# Mutating a minibinder against a bacterial endonuclease

The target is a bacterial endonuclease, or possibly one domain of it.

Target sequence: MENNFQRVGAKSNTHVGNEFEEAAQLYFAETGINLQRNFIAPVGYVRKKPHRFDLGSDDPAILVECKSFTWTPSGIPSAKLRNMNEVMLLFSVCPQHYRRILFVLKHMRKDVSLASYYVRTQGHLIGPNIEVWEFDLDVKHGAQIL

Starting binder, 64 residues: FNPLDVVFDEDEFDVLWPIYQRLRARAAAQPGYSSDSSDAIYEAAFEEFAEQRRRNGLPVRFAR

Modelled complex:
């Protein structure tokens, strides 16, 4: 799957994200973990709001946020890094008994994957026991990098 | 109005969330359950929560 971001309509952006979520769901299913799409779990310190996690399950307790981001040709994708920081905040304020996984498309720029760049530069914002995975769509292989 | 966009006080959420969990468990036990119905299940839970609030003479803070 390639995120070309061709403008046909809002459905095209949703279609690309849905394809990566389906690939992630299938990957976890092949490891024996059946995740539901659009899994609602609460977030917040005191006041609560429901949040739609991309994939999740109560048994086993897992929440997954999928990001099919790619490097931009011009350099550092700061908006995409900030988006992943928002995920880390949500993971810090959801129920902590959930295994919490940021699942990122493997996309390389000059021998550095976007996910590894995120961990290297924003790792001070990643809470304890949160996992970062990258997924290579070409070979259908996931690897935990944090 | 979308109840998924509402921030609830803790006491309200403590009533709403068990309703949602019950409705989700019931739906998951049915043939043909799809994750695409999560929003609808949550909306149904909110409607049940709002009905309980109204019957008890309590406000529902979803209005804005």

The site spans the target's strand residues Phe39 to Pro42 and Lys49 to Arg52, with loop residues Gln36 to Asn38, Val46 to Lys48, and Asp58. All structures and binding effects here are computed, and none is measured. Each design mutates the incumbent, the best binder so far.

## Helix 2 and the N-terminal loop

Problem: Should D36E + Y42E bind worse than the incumbent?

Solution: No, it is predicted to bind about the same. Binder position 36 has no steady contact either way. The binder's Tyr42 rests on target Ile40 and Pro50; glutamate keeps Ile40 and trades Pro50 for a salt bridge to target Arg52. Gains along the binder's N-terminal stretch may offset hydrogen bonds lost from helix 2. The incumbent stays.

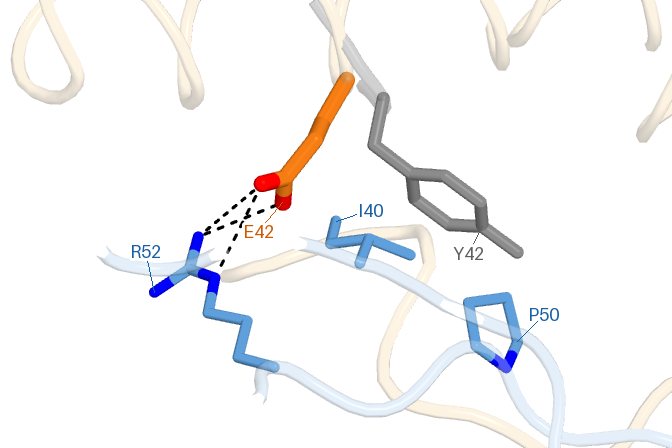
Y42E beside target Ile40, Pro50 and Arg52, with the old side chain gray, the new one orange and target residues blue. Only one of the repeated predictions is pictured each time, with dashes for its possible hydrogen bonds; the text counts only contacts that most of the models share.

Problem: After F8Y + S38K, is binding more or less avid?

Solution: Less avid, the prediction suggests. Binder Tyr8 keeps the backbone hydrogen bond to target Lys48 and adds packing on Pro50. Binder Lys38, however, loses serine's contact with target Ile40 and its bond to the target Asn38 backbone, instead leaning on Gln36 and Asn38. Lysine may be too long here.

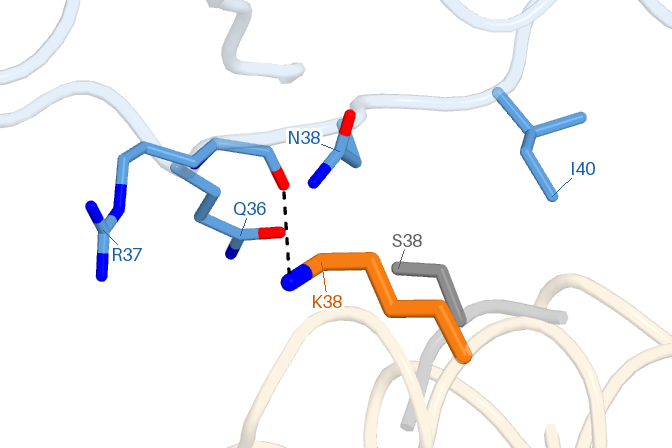
S38K with target Gln36, Arg37, Asn38 and Ile40.

Problem: Is L4I + F8Q bad news for binding?

Solution: Yes, predicted binding suffers badly. In the incumbent's loop, Leu4 covers target Ile40, Pro50 and Arg52, while Phe8 pairs backbones with target Lys48. The mutant cannot be placed reliably on the target, so no new contacts explain the loss.

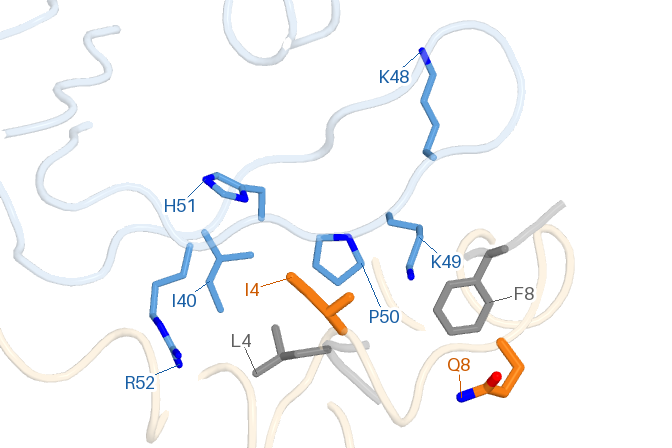
L4I + F8Q with target Ile40 and Lys48 to Arg52.

## The helices and their flanking loops

Problem: Should Q21K + S38N bind worse than the incumbent?

Solution: No, it is predicted to bind better and becomes the incumbent. Binder Asn38 retains serine's contacts and adds a hydrogen bond to target Gln36, plausibly because its amide offers extra bonding groups. On helix 1, Lys21 grazes the oppositely charged target Asp58, where glutamine had no steady partner. Either mutation could contribute.

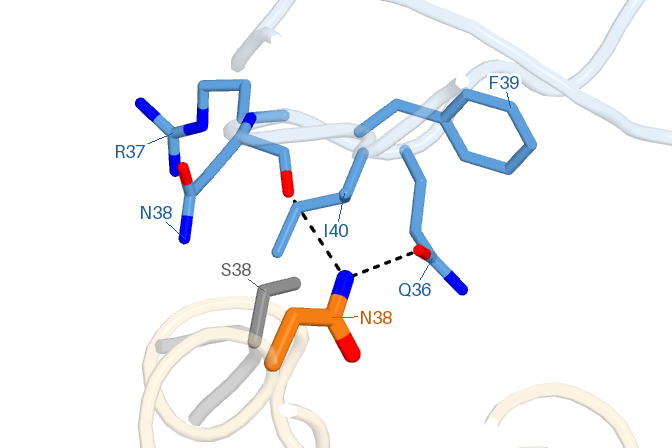
S38N with target Gln36 to Ile40.

Problem: After F13Y + S35Q, is binding more or less avid?

Solution: Less avid, as modelled. Binder Tyr13, on helix 1, sits against target Pro42 and Lys48 as phenylalanine does. Binder Gln35, on helix 2, reaches target Gln25 but loses the backbone-mediated bond to target Asn38. An extra hydrogen bond does not guarantee a gain.

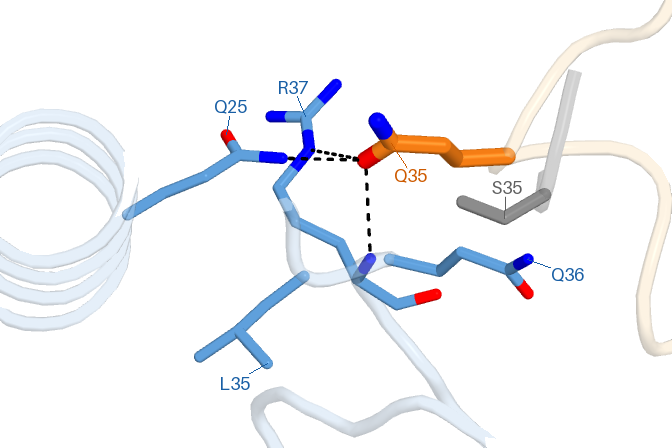
S35Q with target Gln25, Leu35, Gln36 and Arg37.

Problem: Is E10D + F13M bad news?

Solution: Yes, computed binding suffers. Binder Glu10 only skims target Val46, whereas aspartate forms a salt bridge with target Lys48. Binder Met13 still meets target Pro42 and Lys48, but a flexible chain may cover them less well than a flat ring.

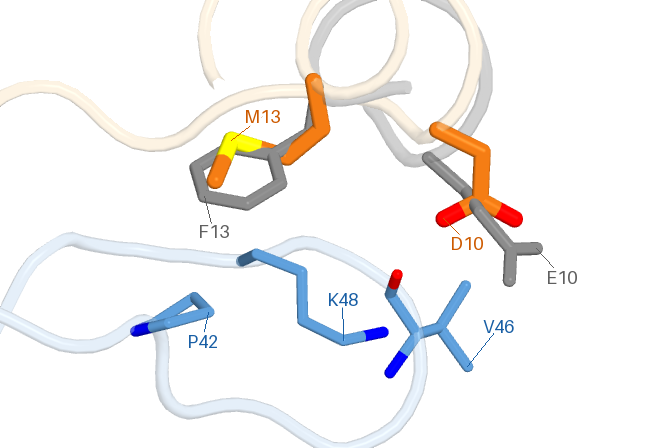
E10D + F13M with target Pro42, Val46 and Lys48.

Problem: Should E10L + R24A bind worse than the incumbent?

Solution: No, about the same is predicted, and the incumbent stays. On helix 1, Ala24 gives up arginine's packing on target Phe39 and salt bridge to Asp58, while binder Leu10 settles against target Lys48. Either these effects cancel or neither matters much.

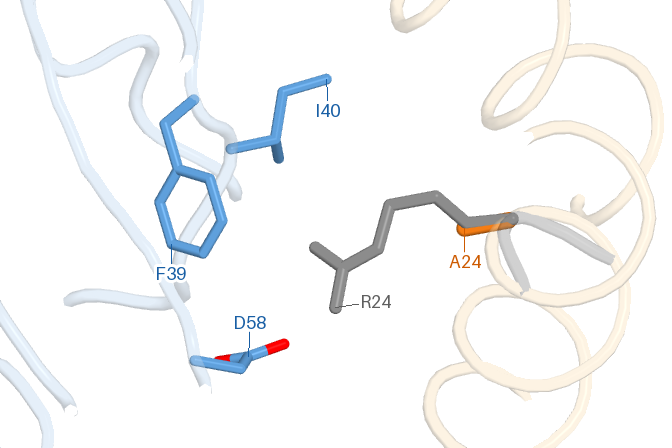
R24A with target Phe39, Ile40 and Asp58.

Problem: After Y33W + S35A, is binding more or less avid?

Solution: Less avid, by prediction. The binder's loop residue Tyr33 hydrogen-bonds to target Gln36; tryptophan merely rests there. Binder Ala35 touches target Arg37 but loses serine's bonds to Arg37 and Asn38. Both mutations remove a hydroxyl, which this polar loop probably favors.

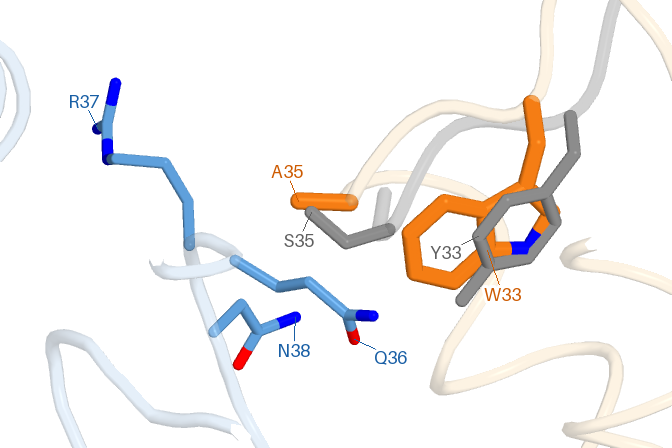
Y33W + S35A with target Gln36, Arg37 and Asn38.

## Facing the target's strands

Problem: Is V7Y + F13Y bad news?

Solution: Yes, modelled binding suffers. The binder's loop residue Val7 nestles against target Arg47 and Lys49, but the bulkier tyrosine keeps only Lys49. Binder Tyr13 again preserves its partners, so the blame cannot be apportioned.

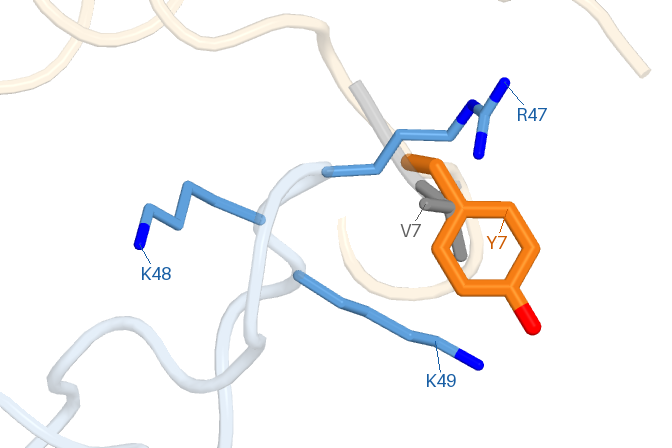
V7Y with target Arg47, Lys48 and Lys49.

Problem: Should L4M + S37Q bind worse than the incumbent?

Solution: No, it is predicted to bind better, and both mutations carry forward. Binder Leu4 now touches only target Pro50, while methionine also reaches Ile40 and Arg52. Its longer, flexible chain is the likelier cause, since binder position 37, on helix 2, has no steady contact before or after.

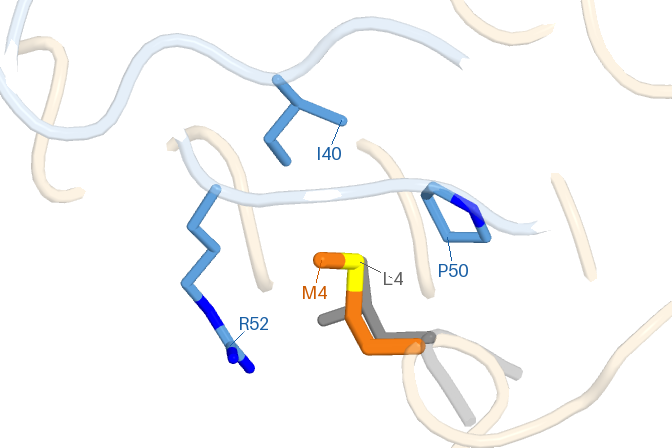
L4M with target Ile40, Pro50 and Arg52.

Problem: After F13E + R24N, is binding more or less avid?

Solution: Much less avid, the prediction suggests. Binder Glu13 still lies on target Pro42 and Lys48, but puts a charge where a nonpolar ring fits, probably at a cost in shedding water. Binder Asn24 exchanges the bridge to target Asp58 for a hydrogen bond to Gln36. Losing that bridge is tolerated in E10L + R24A, which points suspicion at position 13.

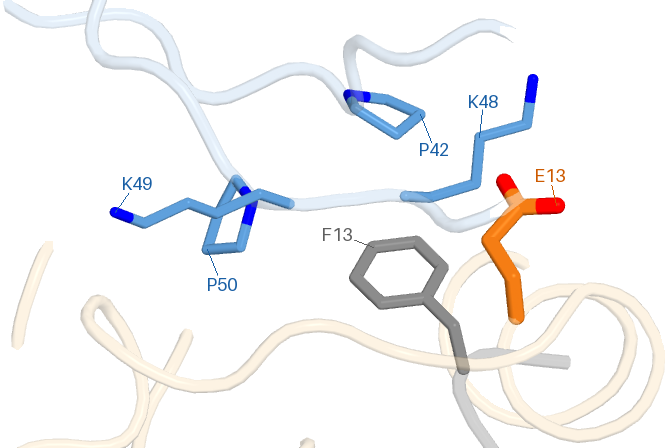
F13E with target Pro42, Lys48, Lys49 and Pro50.

## The polar rim

Problem: Is R24K + D39E bad news?

Solution: No, good news: predicted binding rises, and this design becomes the incumbent. Binder Lys24 leaves target Asp58 to hydrogen-bond with Gln36. On helix 2, Glu39 keeps aspartate's packing and salt bridge with target Arg52. Binder Asp9 also gains a bridge to target Arg47, and binder Asp36 a bond to target Asn38. Neither mutation can take sole credit.

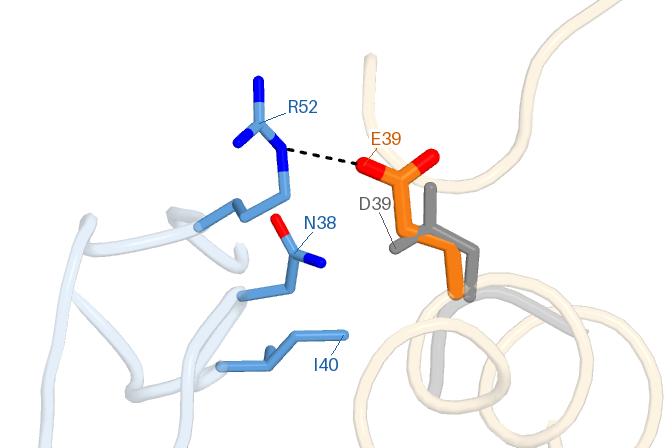
D39E with target Asn38, Ile40 and Arg52.

Problem: Should K24N + N38A bind worse than the incumbent?

Solution: Yes, worse is predicted. Binder Asn24 loses the bond to target Gln36. Binder Ala38 still touches target Ile40 but cannot reproduce asparagine's bonds to Gln36 and the target Asn38 backbone. Binder Tyr33 releases Gln36 too, so the polar network seems to unravel.

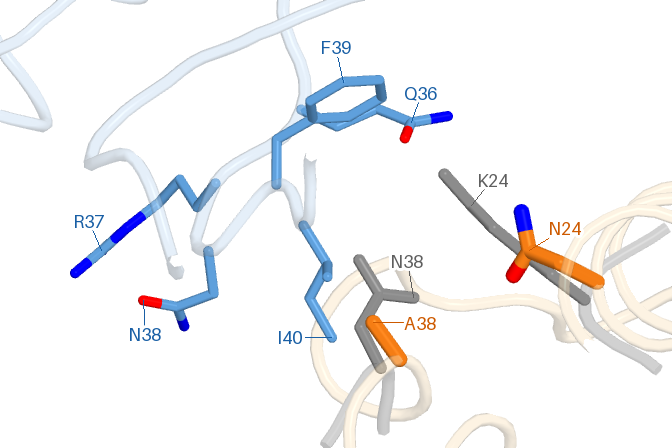
K24N + N38A with target Gln36 to Ile40.

Problem: After S35W + Y42L, is binding more or less avid?

Solution: Less avid, as computed. Binder Trp35 lies against target Arg37 and Asn38, giving up serine's bond to the Arg37 backbone, and neighboring hydrogen bonds vanish. Binder Leu42 keeps tyrosine's contact with target Pro50. Added bulk seems a poor substitute for polar fit.

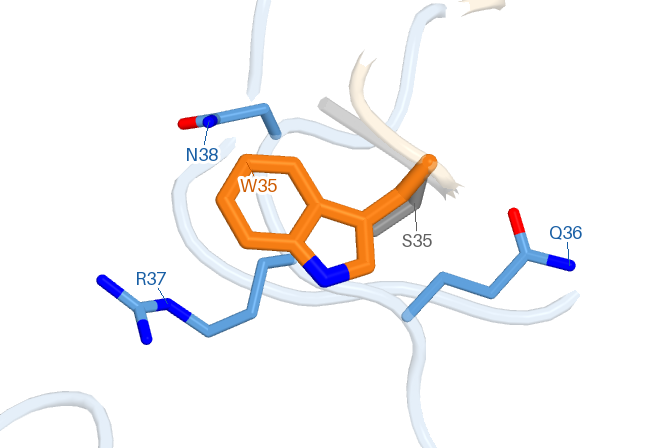
S35W with target Gln36, Arg37 and Asn38.

Problem: Is F13Y + K21E bad news?

Solution: Yes, predicted binding suffers. Binder Lys21 by now forms a salt bridge with target Asp58; glutamate loses it and may be repelled. Binder Tyr13 keeps target Pro42 and Lys48, yet every design containing it loses ground, so its hydroxyl may also be unwelcome.

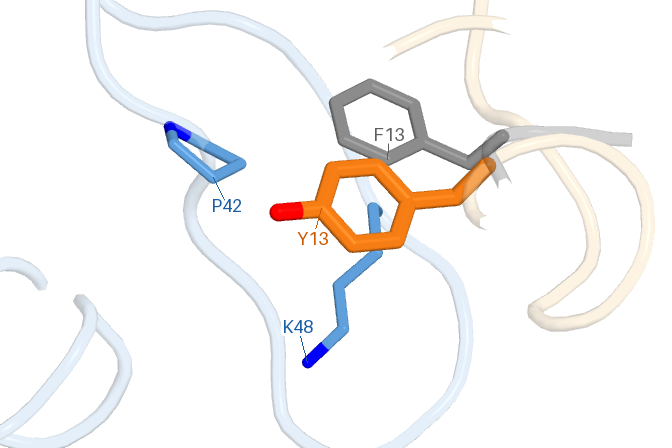
F13Y with target Pro42 and Lys48.

## Around target Pro50

Problem: Should D5S + Y42Q bind worse than the incumbent?

Solution: Yes, far worse is predicted. Binder position 5 only brushes target Lys49 either way. Binder Gln42 shifts from target Pro50 to Ile40, while binder Met4 loses Ile40 and Ser35 loses its hold on the target loop. Unlike the glutamate tolerated earlier, glutamine cannot form a salt bridge with target Arg52, which may account for some of the difference.

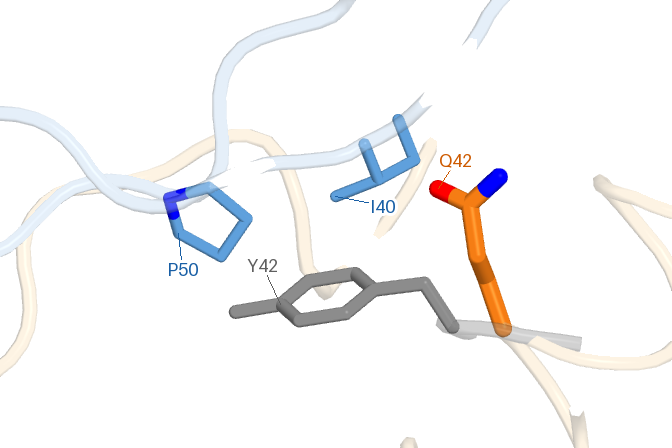
Y42Q with target Ile40 and Pro50.

Problem: After V6I + D36Q, is binding more or less avid?

Solution: Apparently neither; predicted binding looks unchanged, and the incumbent stays. Binder position 6 only skims target Lys48 to Pro50 with either side chain. Binder Gln36 reduces aspartate's hydrogen bond with target Asn38 to a glancing touch, and binder Asp9 loses its bridge to target Arg47. These contacts seem peripheral.

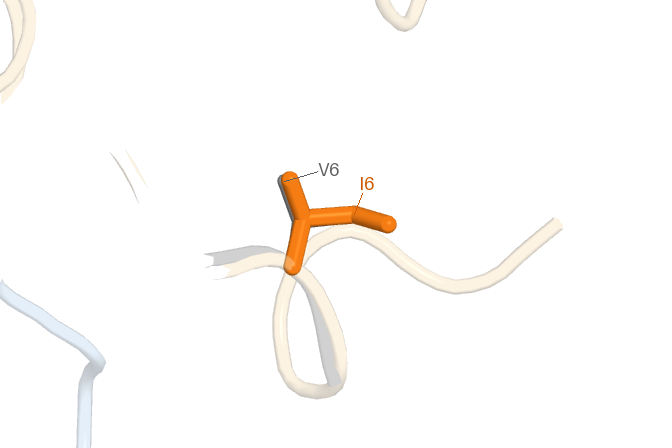
V6I, with no target residue near enough to be drawn.

## What the target wants

The best design carries L4M + Q21K + R24K + S37Q + S38N + D39E. It is predicted to bind far better than the start, with a confidently modelled interface.

Final sequence: FNPMDVVFDEDEFDVLWPIYKRLKARAAAQPGYSSDQNEAIYEAAFEEFAEQRRRNGLPVRFAR

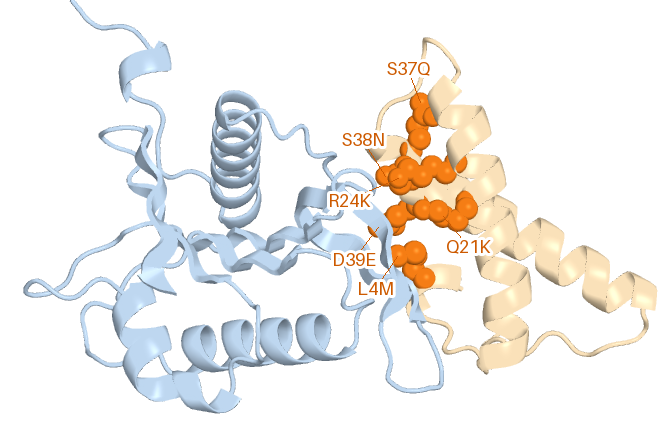
The final complex, with the target pale blue, the binder pale orange and side chains that differ from the start as orange spheres.

The predictions favor nonpolar cover for target Ile40, Pro42 and Pro50, supplied by binder Met4, Phe13, Trp17, Tyr20 and Tyr42, although Trp17 and Tyr20 are never varied. Compact binder Val7 fits against target Arg47 and Lys49, and the Phe8 backbone pairs with target Lys48.

At the rim, they favor hydrogen bonding to target Gln36, Arg37 and Asn38 from binder Lys24, Tyr33, Ser35 and Asn38. Charges should be complementary: binder Lys21 opposite target Asp58, and binder Glu39 opposite target Arg52.

Binder positions 6 and 36 look tolerant. The predictions discourage replacing Phe13 or Ser35, and disfavor lysine or alanine at 38, glutamate at 21, glutamine at 42 and tyrosine at 7. Because every mutation comes paired, each of these preferences remains an inference.